User: The target is a PH domain-containing protein from Streptomycetaceae, possibly just one domain of it: MSDSPTTPAEIDAWLLALIAFDVIHDAAQGPNGTWIVRRTSDARPEVLHTPDKAADFVARMQLATRRTALRDAA
The starting minibinder is: MSKEKRLKIADRAVDFVKKNPGLSPLKILAIFLQAIPAIFADESDEEVERLQKELRKVHERELKKDPNISSNDLAQKFYEFLKKKINQ

Predicted starting complex, target first:
């Protein structure tokens, strides 16, 4: 995935996609245009303070998805 | 990866949309865009990106045809795209 999401709506959509594939546990919008994400059900919440930070988080999780799929296929 | 394993990943995307009524077309697109690198993990980065671009075009085309397309119908259109690509 080479595109970075730049709008809050795109970020929301990508975070949901990560939830759908169990890459992260959940995500919610927080105050002042932030997102609060948890990687697992018992993980500390991570706060994504800006759309740029949220896009970086999504990109890192997307890269991890492909590496996991390659490992499982081997 | 076997065609059966690839289809199960595509089925998972459809099942998520069915379990979550009211998803916007953008969210449904993101779910299926996420499925592509998992289904085609053994292909090149360029091929994965090409498939994702093709799916974005399907999304644009289907919304032009029917801006009120249901979530399940849109997901089915995306599923048929993936199934075709899995089977070549």
């Amino acid at each position: 995935m080479s595109d970075s999401p730049t709008t809050p709506a795109e970020i929301d959509a990508w975070l949901l996609a990560l939830i759908a594939f169990d890459v992260i546990h959940d995500a919610a919008q927080g105050p002042n245009g932030t997102w609060i994400v948890r990687r697992t059900s018992d993980a500390r919440p991570e706060v994504l303070h800006t759309p740029d930070k949220a896009a970086d988080f999504v990109a890192r999780m997307q890269l991890a998805t492909r590496r996991t799929a390659l490992r499982d296929a081997a | 990866m076997s065609k059966e394993k690839r289809l199960k990943i595509a089925d998972r995307a459809v099942d998520f949309v069915k379990k979550n009524p009211g998803l916007s077309p953008l969210k449904i697109l993101a779910i299926f865009l996420q499925a592509i690198p998992a289904i085609f993990a053994d292909e090149s980065d360029e091929e994965v990106e090409r498939l994702q671009k093709e799916l974005r075009k399907v999304h644009e085309r289907e919304l032009k045809k029917d801006p009120n397309i249901s979530s399940n119908d849109l997901a089915q259109k995306f599923y048929e795209f993936l199934k075709k690509k899995i089977n070549q």
Where do they meet?

Advisor: Every structure and binding outcome here is computed, not measured. The site is mostly helical. The binder's second helix lies along the target's A9, E10, A13, W14, A17 and F21, while its first helix meets L16, A20, F21 and D22. The binder's following loop and third helix reach the target's R66, A69 and L70. Each design is compared with the template, meaning the best design so far.

User: Does A38E make this a better or a worse binder?

Advisor: A better one, by prediction. The binder's A38, in the second helix, only grazes the target's A69, whereas glutamate rests against F21 and T65. The benefit probably comes from its longer reach, since no salt bridge appears. A38E joins the template.

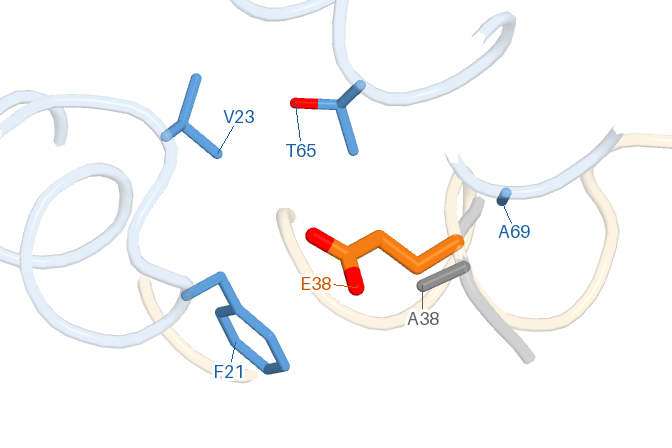
A38E with the target's F21, V23, T65 and A69; in close-ups the old side chain is gray, the new one orange and the target's residues blue. In every panel, a dashed line is a polar contact in that particular model; the text goes by what most predictions agree on, which may be fewer bonds.

User: Would I9M hurt the binder's grip?

Advisor: No, predicted binding holds steady. In the first helix, flexible methionine settles against the target's F21, which isoleucine only brushes. The closer contact brings no clear gain, so I9 stays.

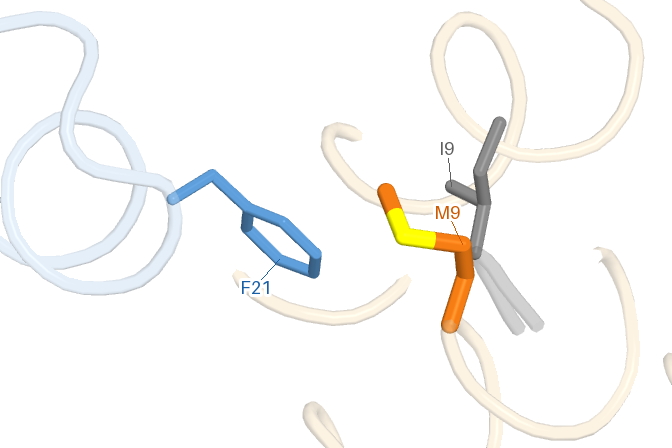
I9M beside the target's F21.

User: Is L33P+Q34G affinity-enhancing, affinity-reducing or neutral?

Advisor: Strongly affinity-reducing, in the predictions. P33 still meets the target's W14, but G34 gives up glutamine's packing on A17 and F21. The binder's L26, E38 and A41 also lose contact with the target's A13, F21 and A69, respectively. Proline and glycine both tend to destabilize helices, so the second helix may suffer, though neither mutation can be blamed alone.

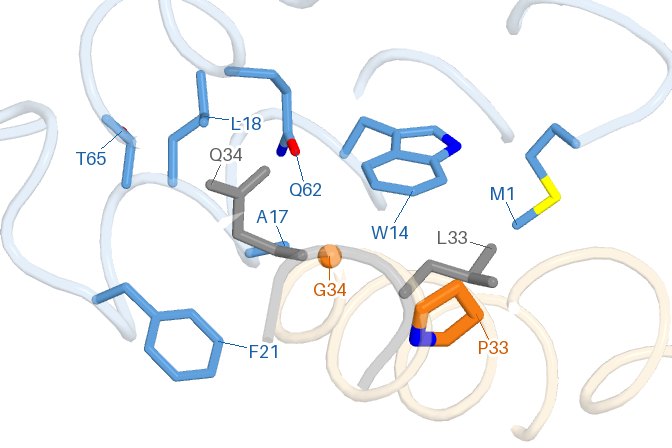
L33P+Q34G with the target's M1, W14, A17, L18, F21, Q62 and T65.

User: Which way does binding move with F16H?

Advisor: Downward, as modelled. The binder's F16, in the first helix, covers the target's L16 and A20. Histidine keeps A20 and hydrogen-bonds to its backbone, but loses L16, which the binder's I31 now touches. A larger, nonpolar ring seems to suit this patch better.

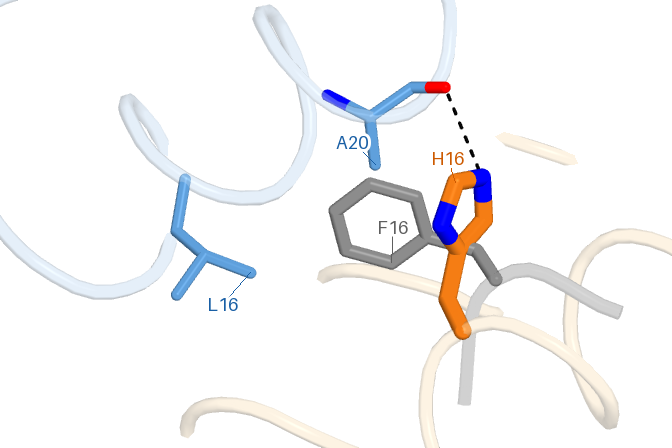
F16H beside the target's L16 and A20.

User: Will A30L+S44A let the binder engage the target more strongly?

Advisor: No, it is predicted to engage far less strongly. Residue 30, in the second helix, still meets the target's A13 and W14, and loop residue 44 still skims R66, so the contacts don't explain the drop. Leucine may crowd a space sized for alanine, but the two mutations aren't separated.

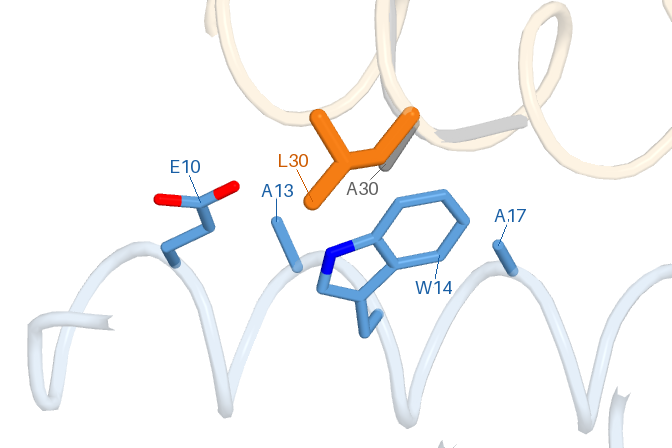
A30L among the target's E10, A13, W14 and A17.

User: Is A41V+D42N likely to harm binding?

Advisor: No, it is expected to be neutral. In the binder's loop, V41 keeps the backbone hydrogen bond to the target's R66 and the packing on A69 and L70, and adds A73. Residue 42 trades a faint touch on L70 for one on A73. The template is unchanged.

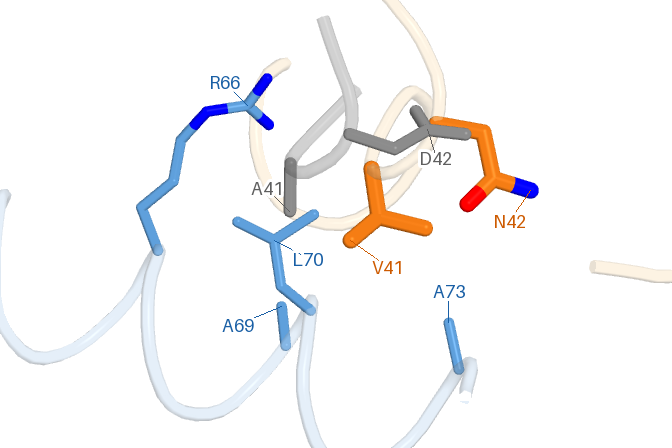
A41V+D42N with the target's R66, A69, L70 and A73.

User: Is the binder better or worse with L26M?

Advisor: Neither; it stays comparable in the predictions. Early in the second helix, methionine covers the target's A9, E10 and A13 just as leucine does, as might be expected of a similarly sized hydrophobic side chain. L26 stays.

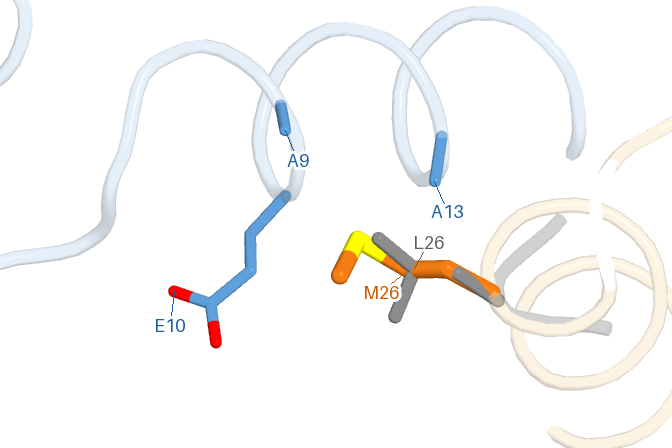
L26M against the target's A9, E10 and A13.

User: Would M1W weaken the hold on the target?

Advisor: No, modelled binding is about the same. The binder's M1 leans on the target's A73, while tryptophan finds no consistent partner. That terminal contact appears dispensable, and the template stays as it is.

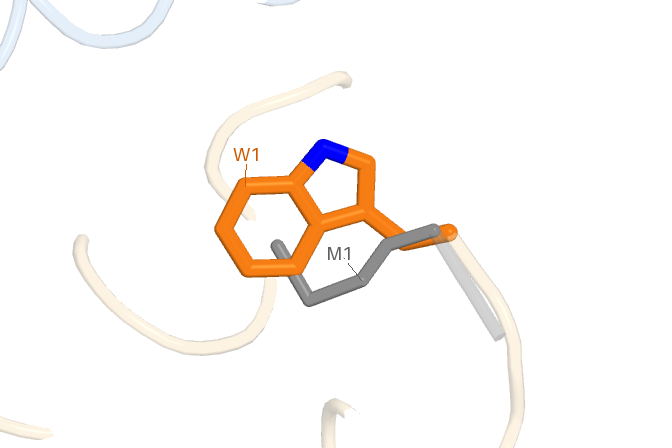
M1W, with the old binder laid onto the new pose and no target residue near enough to draw.

User: How would you classify the effect of A35V on affinity?

Advisor: Affinity-reducing, by prediction. Both side chains meet the target's F21 from the second helix, and the binder's I31 now does too. However, the binder's R12 loses its salt bridge to D22, its F16 leaves the target's L16, and its A30 leaves W14. Branched valine may wedge the surfaces apart where alanine lets them sit close.

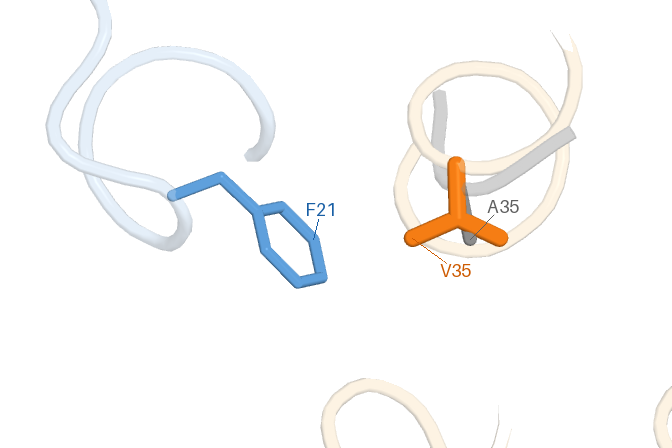
A35V beside the target's F21.

User: In which direction does S44E shift binding?

Advisor: Neither direction, as computed. Glutamate could in principle pair with the target's R66, but from this loop position it only grazes the arginine, as serine does. S44 stays.

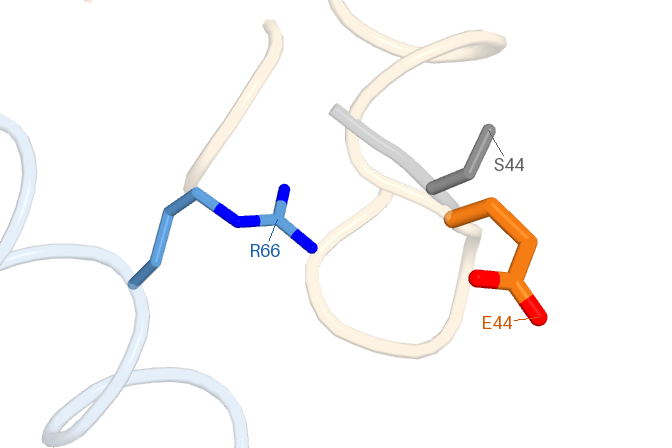
S44E near the target's R66.

User: Will I9T+L26Y strengthen the interaction?

Advisor: No, it is predicted to weaken it. The binder's T9 comes closer to the target's F21, while Y26 keeps E10 and A13 but loses A9. A rigid ring may fit less well there than leucine or methionine, or threonine may support the first helix less well. Either could be responsible.

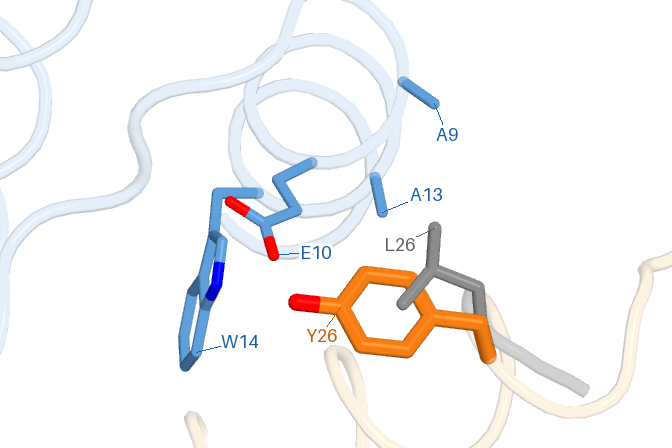
L26Y with the target's A9, E10, A13 and W14.

User: Is F16V likely to be harmful?

Advisor: Yes, the predictions suggest so. Like histidine, valine keeps the target's A20 but loses L16, and the binder's I31 again picks up that contact. Since valine is nonpolar, hydrophobicity alone seems insufficient: the position probably needs phenylalanine's reach.

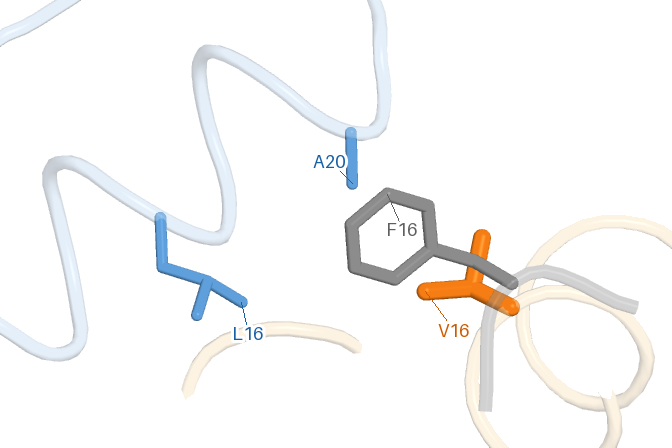
F16V beside the target's L16 and A20.

User: Does A13E+A41I give a better or a worse binder?

Advisor: A far worse one, by prediction. In the template, the binder's A13, in the first helix, brushes the target's F21, and its A41 meets R66, A69 and L70. The mutant has no reliable placement on the target, so its contacts can't be read. A charge near F21 or extra bulk in the loop could be at fault, although valine at 41 is tolerated alongside D42N.

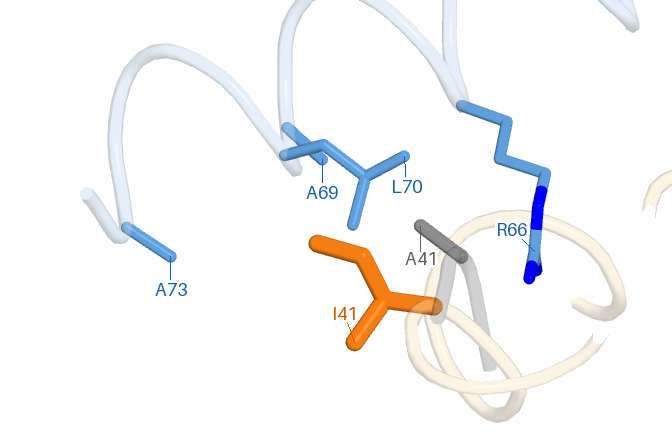
A41I with the target's R66, A69, L70 and A73.

User: Would V48I hurt the grip?

Advisor: No, it is predicted to improve it. In the third helix, valine scarcely reaches the target's R66, whereas isoleucine packs against it. Arginine has a hydrocarbon stem beneath its charged tip, and the extra carbon plausibly helps cover it. The template now carries A38E+V48I.

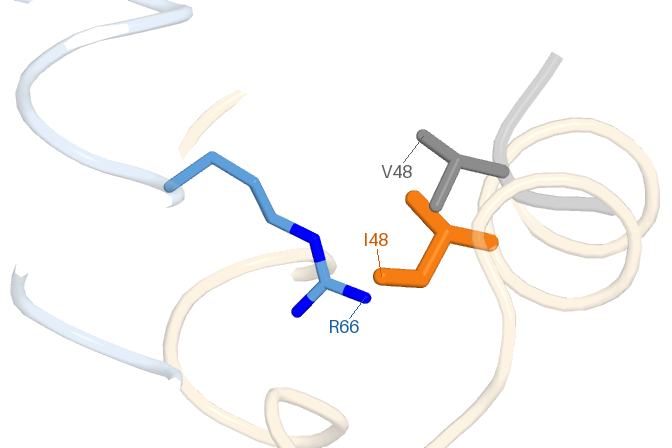
V48I beside the target's R66.

User: Does Q34L enhance affinity, reduce it or leave it alone?

Advisor: It reduces predicted affinity. In the second helix, leucine keeps glutamine's contacts with the target's A17 and F21 and adds W14, L18 and Q62. The binder's A41 gains contact with L70, while its R12 loses a hydrogen bond to the backbone of the target's A20. The broader packing gives no clear explanation for the decline, and the template keeps Q34.

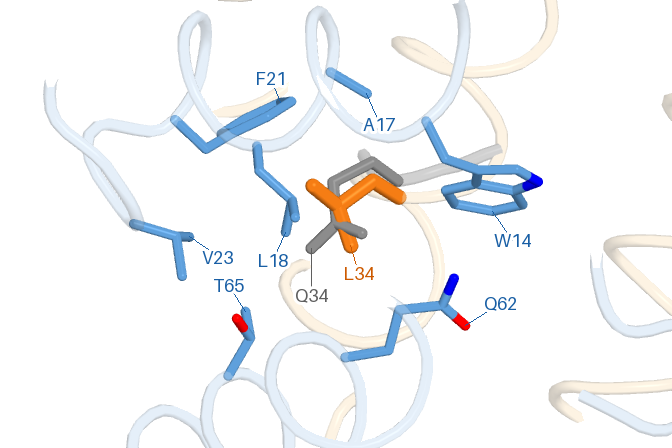
Q34L among the target's W14, A17, L18, F21, V23, Q62 and T65.

User: What direction does binding take with P37I?

Advisor: No directional change is predicted. Proline, in the second helix, only skims the target's R66 and A69, while isoleucine rests on Q62 and T65. The binder's Q34 gains a hydrogen bond to T65, E38 packs on T65, and A41 on L70, but its L23 leaves the target's L16. Gains and losses may cancel, and the template is unchanged.

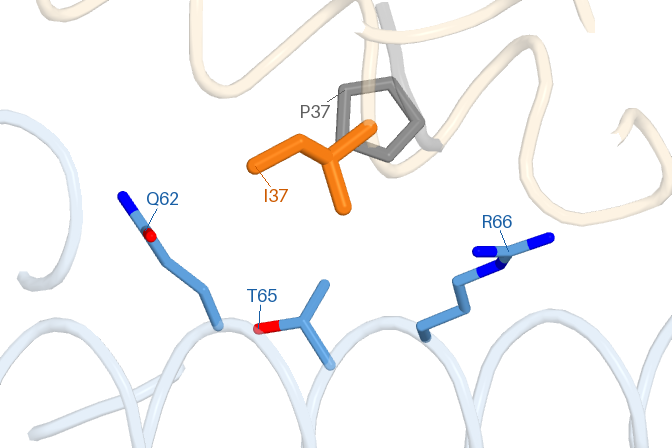
P37I with the target's Q62, T65 and R66.

User: Will Q34L+P37I make the binder engage more strongly?

Advisor: Yes, more strongly in the predictions, although neither mutation helps alone. L34 contacts the target's W14, A17, L18, F21 and T65, while I37 takes Q62 and R66. The binder's I9, I31 and A41 gain packing on the target's F21, L16 and R66, respectively.

The binder's R12 again loses its hydrogen bond to A20, so that loss can't by itself explain the result for Q34L alone. Sitting about a helical turn apart, leucine and isoleucine may form a continuous nonpolar ridge that fits only when both are present. Both join the template.

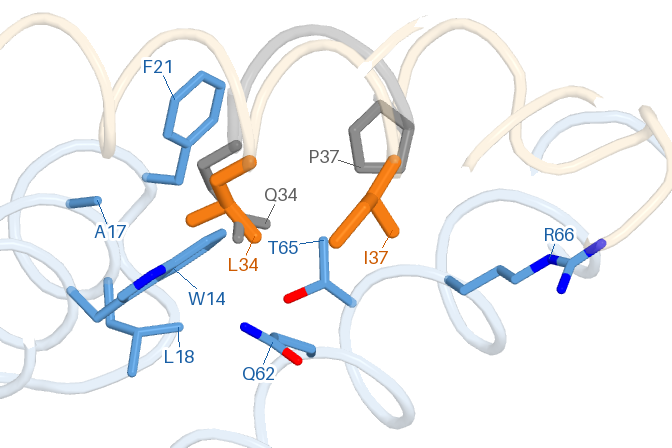
Q34L+P37I with the target's W14, A17, L18, F21, Q62, T65 and R66.

User: Is R12K likely to do harm?

Advisor: No, it is expected to be neutral. From the first helix, lysine preserves both the packing on the target's F21 and the salt bridge to D22. Either long, positive side chain seems to serve, and R12 stays.

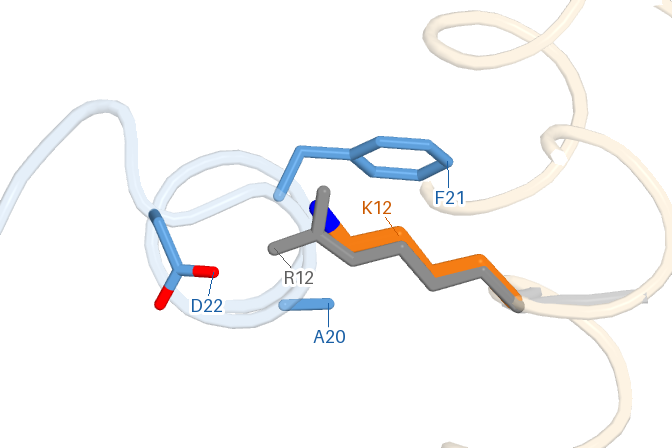
R12K with the target's A20, F21 and D22.

User: Which design is best overall?

Advisor: The one carrying Q34L+P37I+A38E+V48I. It is predicted to bind far better than the starting design, with a confidently modelled interface.

Its sequence is: MSKEKRLKIADRAVDFVKKNPGLSPLKILAIFLLAIIEIFADESDEEIERLQKELRKVHERELKKDPNISSNDLAQKFYEFLKKKINQ

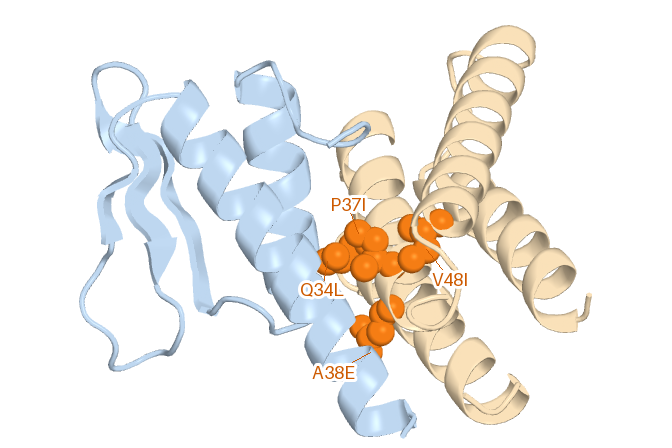
The final complex, with the target pale blue, the binder pale orange and the side chains that differ from the start as orange spheres.

User: What does this target want from a binder?

Advisor: The predictions favor close, largely nonpolar packing around the target's W14, A17 and F21. On the binder's second helix, that means leucine at 34 together with isoleucine at 37, glutamate at 38 reaching F21, and leucine or methionine at 26. Alanine is favored at 35 and is the safer choice at 30. On the first helix, they favor phenylalanine at 16, spanning the target's L16 and A20, and arginine or lysine at 12, facing D22.

The target's R66 is the other focus, held by the binder's backbone at 41 and 43, a salt bridge from D45, and packing from I37, A41 and I48. The binder's Q52 and R56 also reach the target's D3, though their value is untested.

The predictions disfavor histidine or valine at 16, valine at 35, and leucine at 34 without its partner. L33P+Q34G, A30L+S44A, I9T+L26Y and A13E+A41I are disfavored as pairs, with individual blame unresolved. Extra contacts alone don't ensure better predicted binding, so neighboring side chains are best judged together.